# Fitting an antibody to a charged helical face of a HAD family hydrolase

This site on a HAD family hydrolase from Photobacterium damselae posed a mixed chemical problem. Exposed aromatic and aliphatic side chains lay among charges of both signs, so an antibody Fv had to cover greasy patches while accommodating their polar neighbours.

Target: MKLFILDIDGLLIDEDQFDRECYIKAINQELNIQVTADELCKLNVTDASALDHFIECYQIKESRSVLHRQVEKTYYQLLRQALIERNYSDQDKAKVHNLFSELKARKDLHLAVVSSHWGSIAKLKLWAMGIELNRLTFASASDALHFVDVVALASFRAKQDAGELFAERLLISDAEAACKIAKELKDTWLSYEQAAALDINIAYVREYEMA

Starting Fv: VH: QVQLQESGPGLVAPSQSLSITCTVSGFSLDSYFMNWVRQPPGKGLEWLGMIENDFYETYNSALKSRLSISKDNSKSQVFLKMNSLHTDDTARYYCARDVGFYLAYWGQGTTVTVSS VL: DIVLTQSPASLSASVGETVTITCRASGNVYNYLAWYQQKQGKSPQLLVYYANKLEDGVPSRFSGSGSGTQYSLKINSLQPDDFGSYYCQHLLDPATFGGGTKLEIK

Structures and outcomes alike were computed, with a prediction rather than an assay deciding each verdict. H: and L: mark the binder's heavy and light chains, each numbered sequentially, and unprefixed residues belong to the target. Each mutant was built on and compared with the template, the best design up to that point.

## The helical face and its rim

The first mutant combined H:S31D, H:F55L and L:D93P. H:Ser31 had hydrogen-bonded to the Asn134 backbone, H:Phe55 had rested on Glu72, Lys73, Tyr76 and Ser120, and L:Asp93 had grazed Arg80. The set was expected to lower affinity greatly. No reliable pose emerged, leaving the cause unclear.

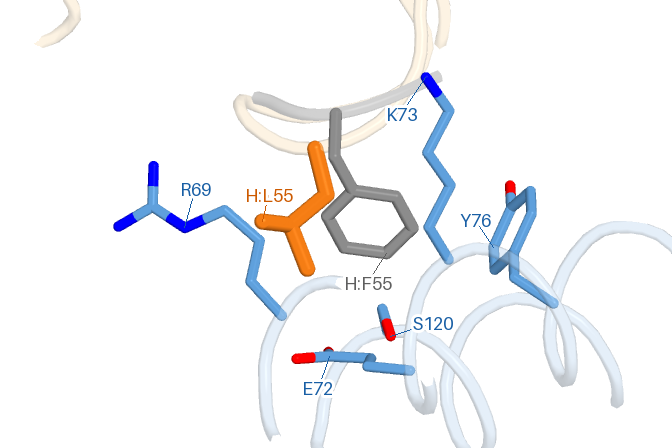
H:F55L beside Arg69, Glu72, Lys73, Tyr76 and Ser120, with the old side chain gray, the new one orange and target residues blue. Throughout, dashed lines are the polar contacts of just the one model drawn; a bond that most other predictions lack is treated as absent in the text.

Next came H:F33H, H:Y102R and L:Y30K. H:Phe33 in CDR-H1 had lain against Trp127, H:Tyr102 in CDR-H3 had lacked a steady partner, and L:Tyr30 in CDR-L1 had covered Ile84 and Glu85. According to the structural model, binding increased greatly, and this mutant became the template. H:His33 kept the Trp127 packing and added a hydrogen bond, while H:Arg102 formed a salt bridge with Glu132 and L:Lys30 with Glu85. Matching these acids plausibly helped, though no mutation was tested alone.

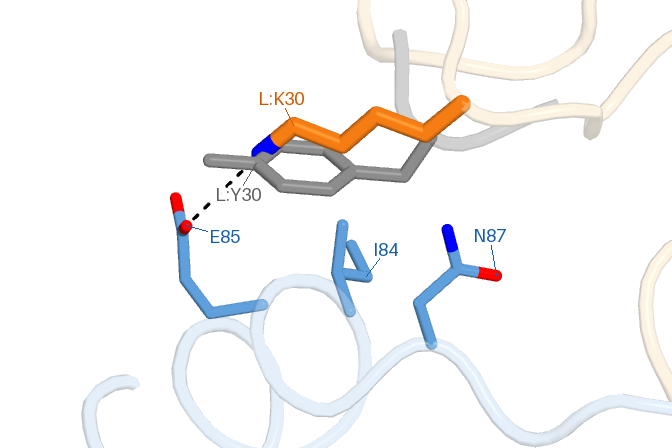
L:Y30K with Ile84, Glu85 and Asn87.

H:E52K, H:F55Y, H:D98Y and H:F101L followed. In CDR-H2, H:Glu52 had bonded to Tyr76 and Arg80, and H:Phe55 had covered the helix around Lys73. In CDR-H3, H:Asp98 had hydrogen-bonded to Trp127, and H:Phe101 had spanned Ile84 and Trp127. Once these were made, the predicted interaction was severely undermined. No dependable pose remained, but lysine facing Arg80 could have turned attraction into repulsion.

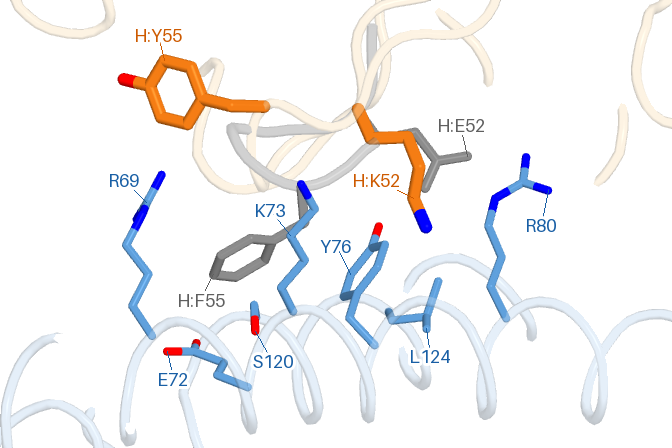
H:F55Y and H:E52K laid onto the template's pose, near Lys73, Tyr76 and Arg80.

## Trp127 and the loop around Asn87

Another mutant carried H:H33K, H:N53G, H:Y105N and L:Y50D. H:His33, H:Asn53 and L:Tyr50 had hydrogen-bonded to Trp127, Tyr76 and Asn87 respectively, while H:Tyr105 had brushed Glu132. It was flagged as probably far looser than the template. H:Lys33 scarcely reached Trp127, and H:Gly53 and H:Asn105 held nothing. L:Asp50 paired with Lys93 but sat near Asp90, where repulsion may have offset that gain.

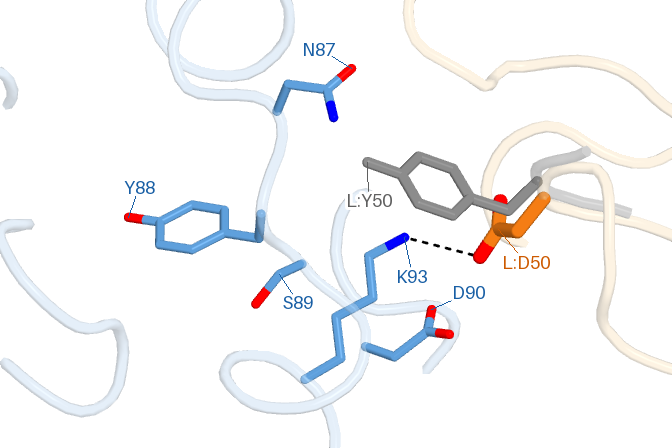
L:Y50D among Asn87, Ser89, Asp90 and Lys93.

H:H33N, H:F55N and H:Y105R replaced the rings on Trp127, on Tyr76 and near Glu132. With them, predicted binding came out much weaker. No trustworthy pose was found, so lost packing was only a possible explanation.

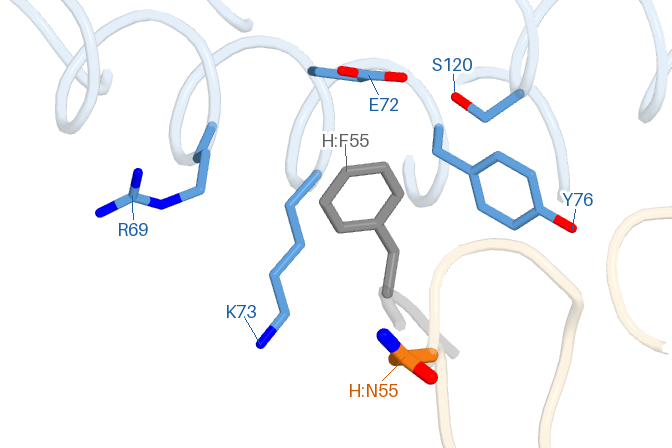
H:F55N beside Glu72, Lys73 and Tyr76.

H:F27G, H:H33I, H:Y105D and L:Y50V altered light contacts with Asn134 (H:Phe27) and Glu132 (H:Tyr105), along with the ring contacts on Trp127 and Asn87. After these mutations, computed affinity was far lower. H:Ile33 still packed against Trp127 but could not hydrogen-bond, L:Val50 left Asn87, and H:Asp105 had no partner. Hydrophobic bulk alone seemed a poor substitute for polar rings.

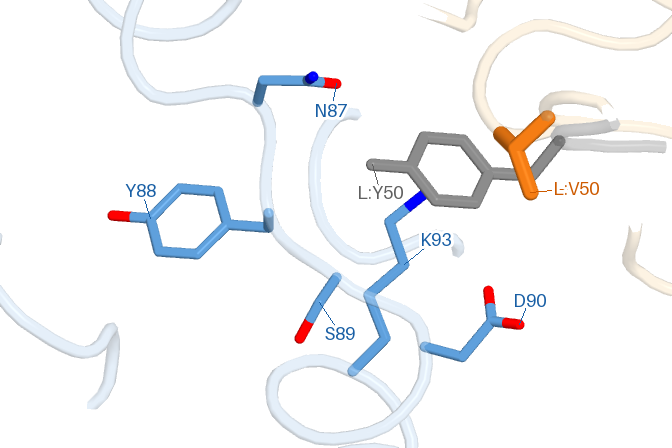
L:Y50V with Asn87, Ser89 and Asp90.

## Lys123, Arg69 and the Tyr76 helix

H:S31D and H:F55L returned, now with H:Y32Q and L:K53T. H:Ser31 had skimmed Lys123, H:Tyr32 had bonded to the Leu133 backbone, H:Phe55 had covered the Tyr76 helix, and L:Lys53 had leaned on Asp90. The combination was expected to raise affinity and became the template.

H:Asp31 took over the Lys123 salt bridge from H:Asp30, L:Thr53 hydrogen-bonded to Asp90, and H:Tyr105 now bonded to Glu132. H:Leu55 kept most of the helix packing, although H:Gln32 barely reached Leu133. The new polar pairings probably outweighed the losses. The first mutant's setback may therefore have reflected L:D93P or its different background.

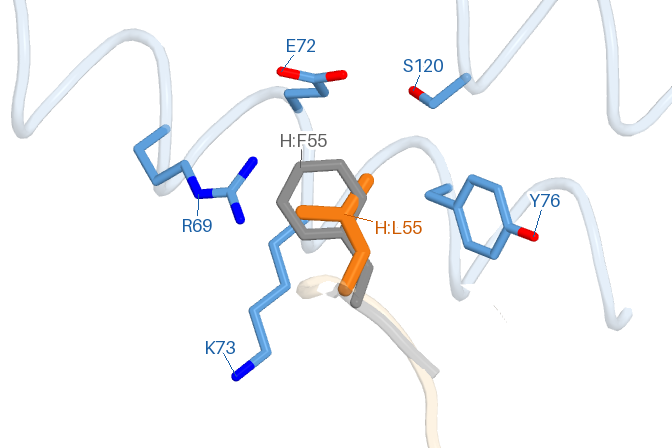
H:F55L against Glu72, Lys73 and Tyr76.

H:D54G, H:Y56I and H:Y105L came next. H:Asp54 had formed a salt bridge with Arg69, H:Tyr56 had lain across Tyr76 and Arg80, and H:Tyr105 had held Glu132. In the structural model, binding decreased sharply. H:Gly54 and H:Leu105 lost their partners, and H:Ile56 moved from Arg80 toward Lys73 and Gln77. Losing polar anchors on opposite sides of the site was a likely cost.

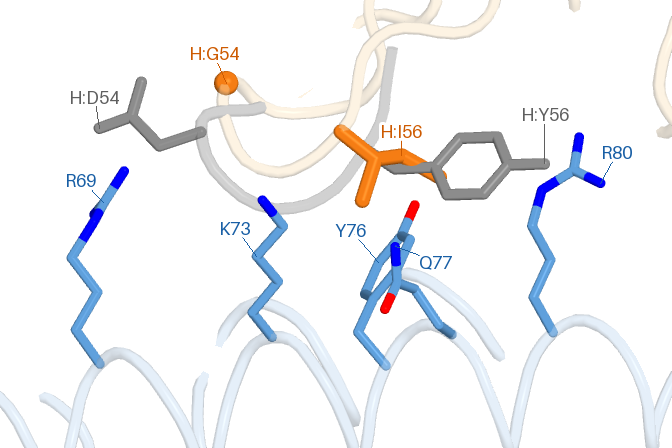
H:Y56I and H:D54G with Arg69, Lys73, Tyr76, Gln77 and Arg80.

H:L55N and H:Y56F, at residues covering Tyr76, were joined by L:Y32Q and L:L92F. L:Tyr32 had gripped Ile84 and Asn87, whereas L:Leu92 had just reached Ile84. The modelled interaction was weakened. The pose shifted, with H:Asn55 disengaged and H:Phe56 taking its patch. L:Gln32 kept only Ile84 packing, and L:Phe92 met Gln81. Asparagine was perhaps too polar for that helical surface.

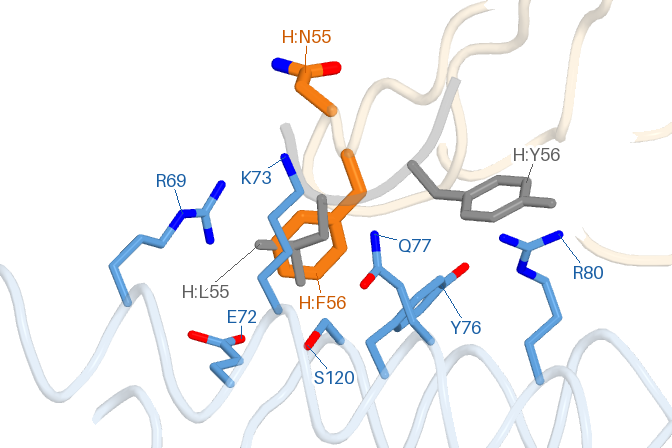
H:Y56F and H:L55N along Arg69, Lys73, Tyr76 and Arg80.

H:D31Q, H:E52Q and H:D54W neutralised the acids paired with Lys123, Arg80 and Arg69. This mutant was judged probably looser than the template. H:Gln31 still touched Lys123, H:Gln52 Tyr76 and H:Trp54 Arg69, but none could form a salt bridge. Although H:Asp30 recovered Lys123, packing apparently could not replace charge.

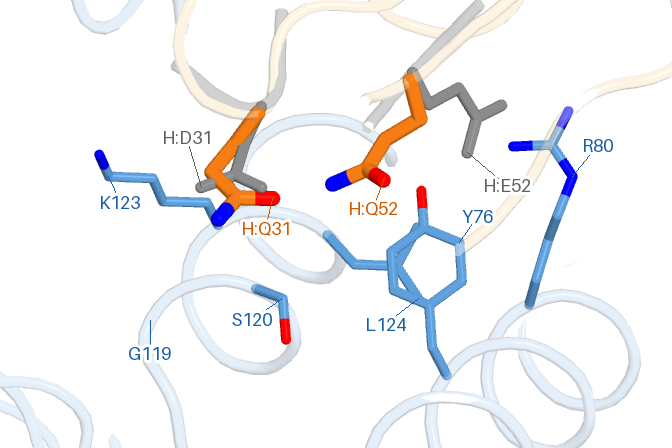
H:D31Q and H:E52Q with Tyr76, Arg80, Ser120 and Lys123.

H:L55F, H:Y56F and L:L92F put phenylalanine at the positions on Lys73, on Arg80 and near Ile84. Predicted binding came out about equal, and the template stayed. H:Phe55 added Ser120, H:Phe56 kept Arg80 and L:Phe92 packed on Ile84, while L:Lys30 lost its salt bridge. As H:Y56F and L:L92F were tolerated here, suspicion for the earlier shifted mutant fell on H:L55N or L:Y32Q.

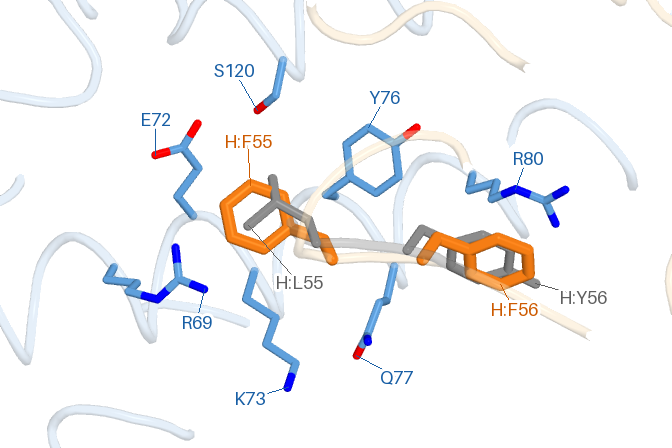
H:L55F and H:Y56F beside Lys73, Tyr76, Arg80 and Ser120.

## From Ile84 across Trp127 to Asn134

H:H33Y, H:D54E and H:F101V changed the histidine on Trp127, the acid on Arg69 and the ring between Ile84 and Trp127. Afterwards, computed affinity was much lower. H:Tyr33 still packed on Trp127 but hydrogen-bonded to Tyr76 instead, and H:Val101 lost Ile84. H:Glu54 missed Arg69 despite keeping its charge, suggesting that length mattered too.

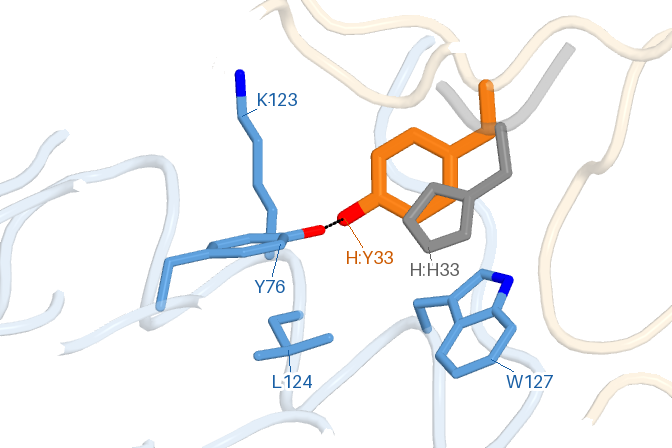
H:H33Y with Tyr76, Lys123, Leu124 and Trp127.

H:G26S, H:F27M, H:D30E and H:D98P were then combined. H:Gly26 had grazed Asn134, H:Phe27 had packed on it, H:Asp30 had brushed Lys123, and H:Asp98 had bonded to Trp127. They were expected to lower affinity. H:Ser26, H:Met27 and H:Glu30 made faint contacts at most, and H:Pro98 packed on Trp127 without hydrogen-bonding. That missing bond, with the lost link from H:Tyr105 to Glu132, may have contributed.

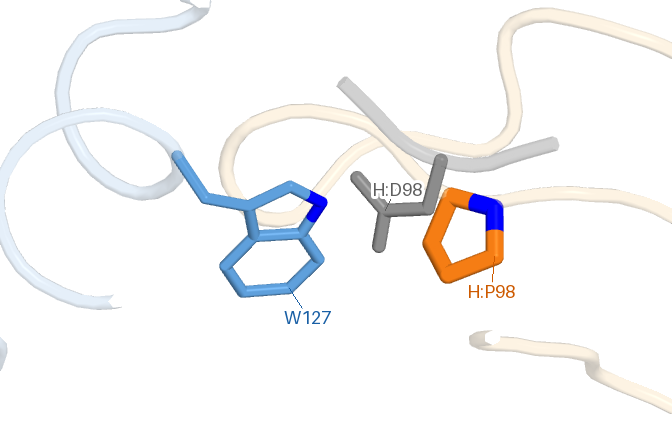
H:D98P beside Trp127.

H:F27Y, H:D54E, H:L55I and L:Y32F were conservative swaps at contacts with Asn134, Arg69, Tyr76 and Ile84 respectively. According to the model, binding fell steeply. Packing at H:Tyr27, H:Ile55 and L:Phe32 largely survived, but H:Glu54 again missed Arg69, and hydrogen bonds to Gln77 and the Ile84 backbone disappeared. Similar side chains apparently could not reproduce the polar contacts.

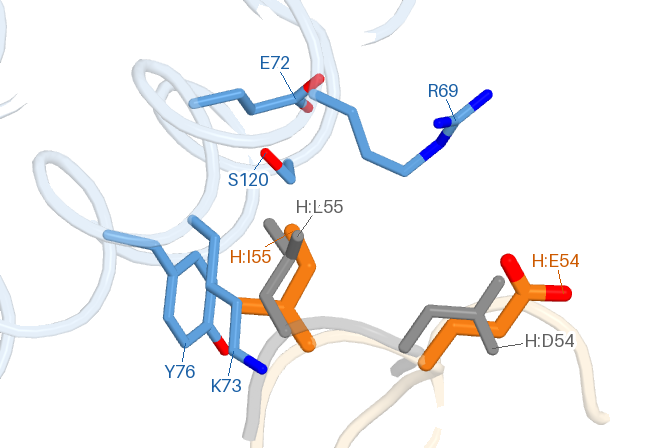
H:L55I and H:D54E near Arg69, Glu72, Lys73 and Tyr76.

H:F27L, H:D54G and H:F101T shrank the residues on Asn134, on Arg69 and between Ile84 and Trp127. The predicted interaction was badly undermined. H:Leu27 kept Asn134, but H:Gly54 released Arg69, and H:Thr101 touched only Trp127. Like valine, threonine seemed too short to span the hydrophobic patch.

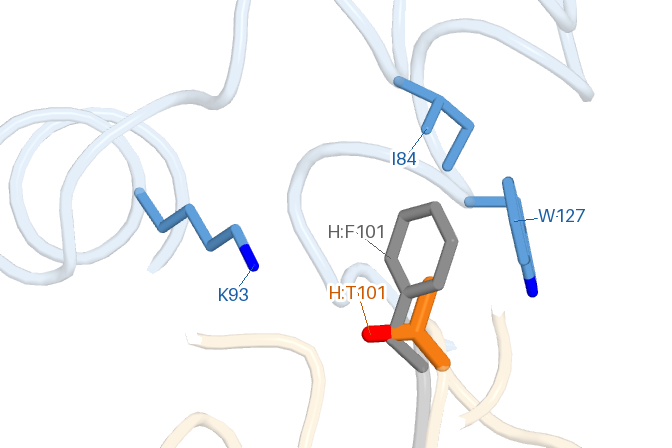
H:F101T with Ile84, Lys93 and Trp127.

H:H33V, H:R97K, H:Y105K and L:Y32F replaced hydrogen-bond partners of Trp127, Asn134, Glu132 and the Ile84 backbone respectively. The mutant was flagged as probably much looser. H:Val33 and L:Phe32 retained only packing, and H:Lys105 found no partner. H:Lys97 gained a salt bridge with Glu132, which apparently could not repay the lost hydrogen bonds.

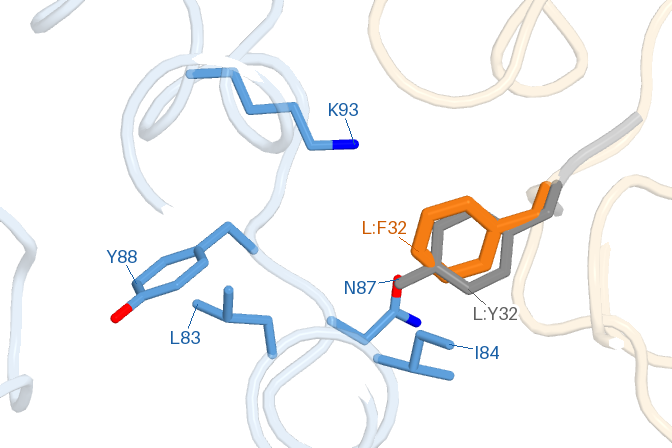
L:Y32F with Leu83, Ile84, Asn87 and Tyr88.

## What this target wants

The best design carried H:S31D, H:Y32Q, H:F33H, H:F55L, H:Y102R, L:Y30K and L:K53T, and was predicted to bind far better than the starting Fv.

Final Fv: VH: QVQLQESGPGLVAPSQSLSITCTVSGFSLDDQHMNWVRQPPGKGLEWLGMIENDLYETYNSALKSRLSISKDNSKSQVFLKMNSLHTDDTARYYCARDVGFRLAYWGQGTTVTVSS VL: DIVLTQSPASLSASVGETVTITCRASGNVKNYLAWYQQKQGKSPQLLVYYANTLEDGVPSRFSGSGSGTQYSLKINSLQPDDFGSYYCQHLLDPATFGGGTKLEIK

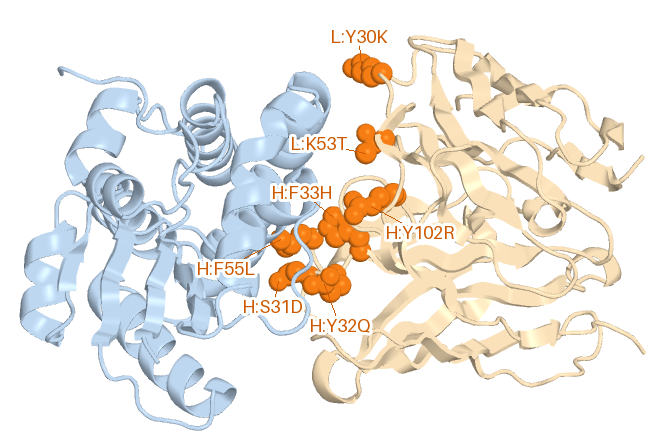
The final complex, with the target pale blue, the binder pale orange and side chains that differ from the start as orange spheres.

Because mutations came in groups, individual preferences remained inferences. At the centre, the predictions favored H:His33 and H:Asp98 hydrogen-bonding to Trp127, and a large H:Phe101 reaching across to Ile84. The Tyr76 helix suited leucine or phenylalanine at H:55, with an aromatic ring at H:56.

Around that core, they favored matched charges: H:Asp31 for Lys123, H:Glu52 for Arg80, the short H:Asp54 for Arg69, and L:Lys30 for Glu85. Hydroxyl groups served the rim, with L:Tyr32 on the Ile84 backbone, L:Tyr50 on Asn87, L:Thr53 on Asp90 and H:Tyr105 on Glu132. The salt bridge from H:Arg102 did not persist in the final model.

The predictions disfavored mutants that neutralised or reversed the paired acids, lengthened H:Asp54, shrank H:Phe101, put asparagine at H:55, or gave up hydrogen bonds at H:His33 and the rim tyrosines.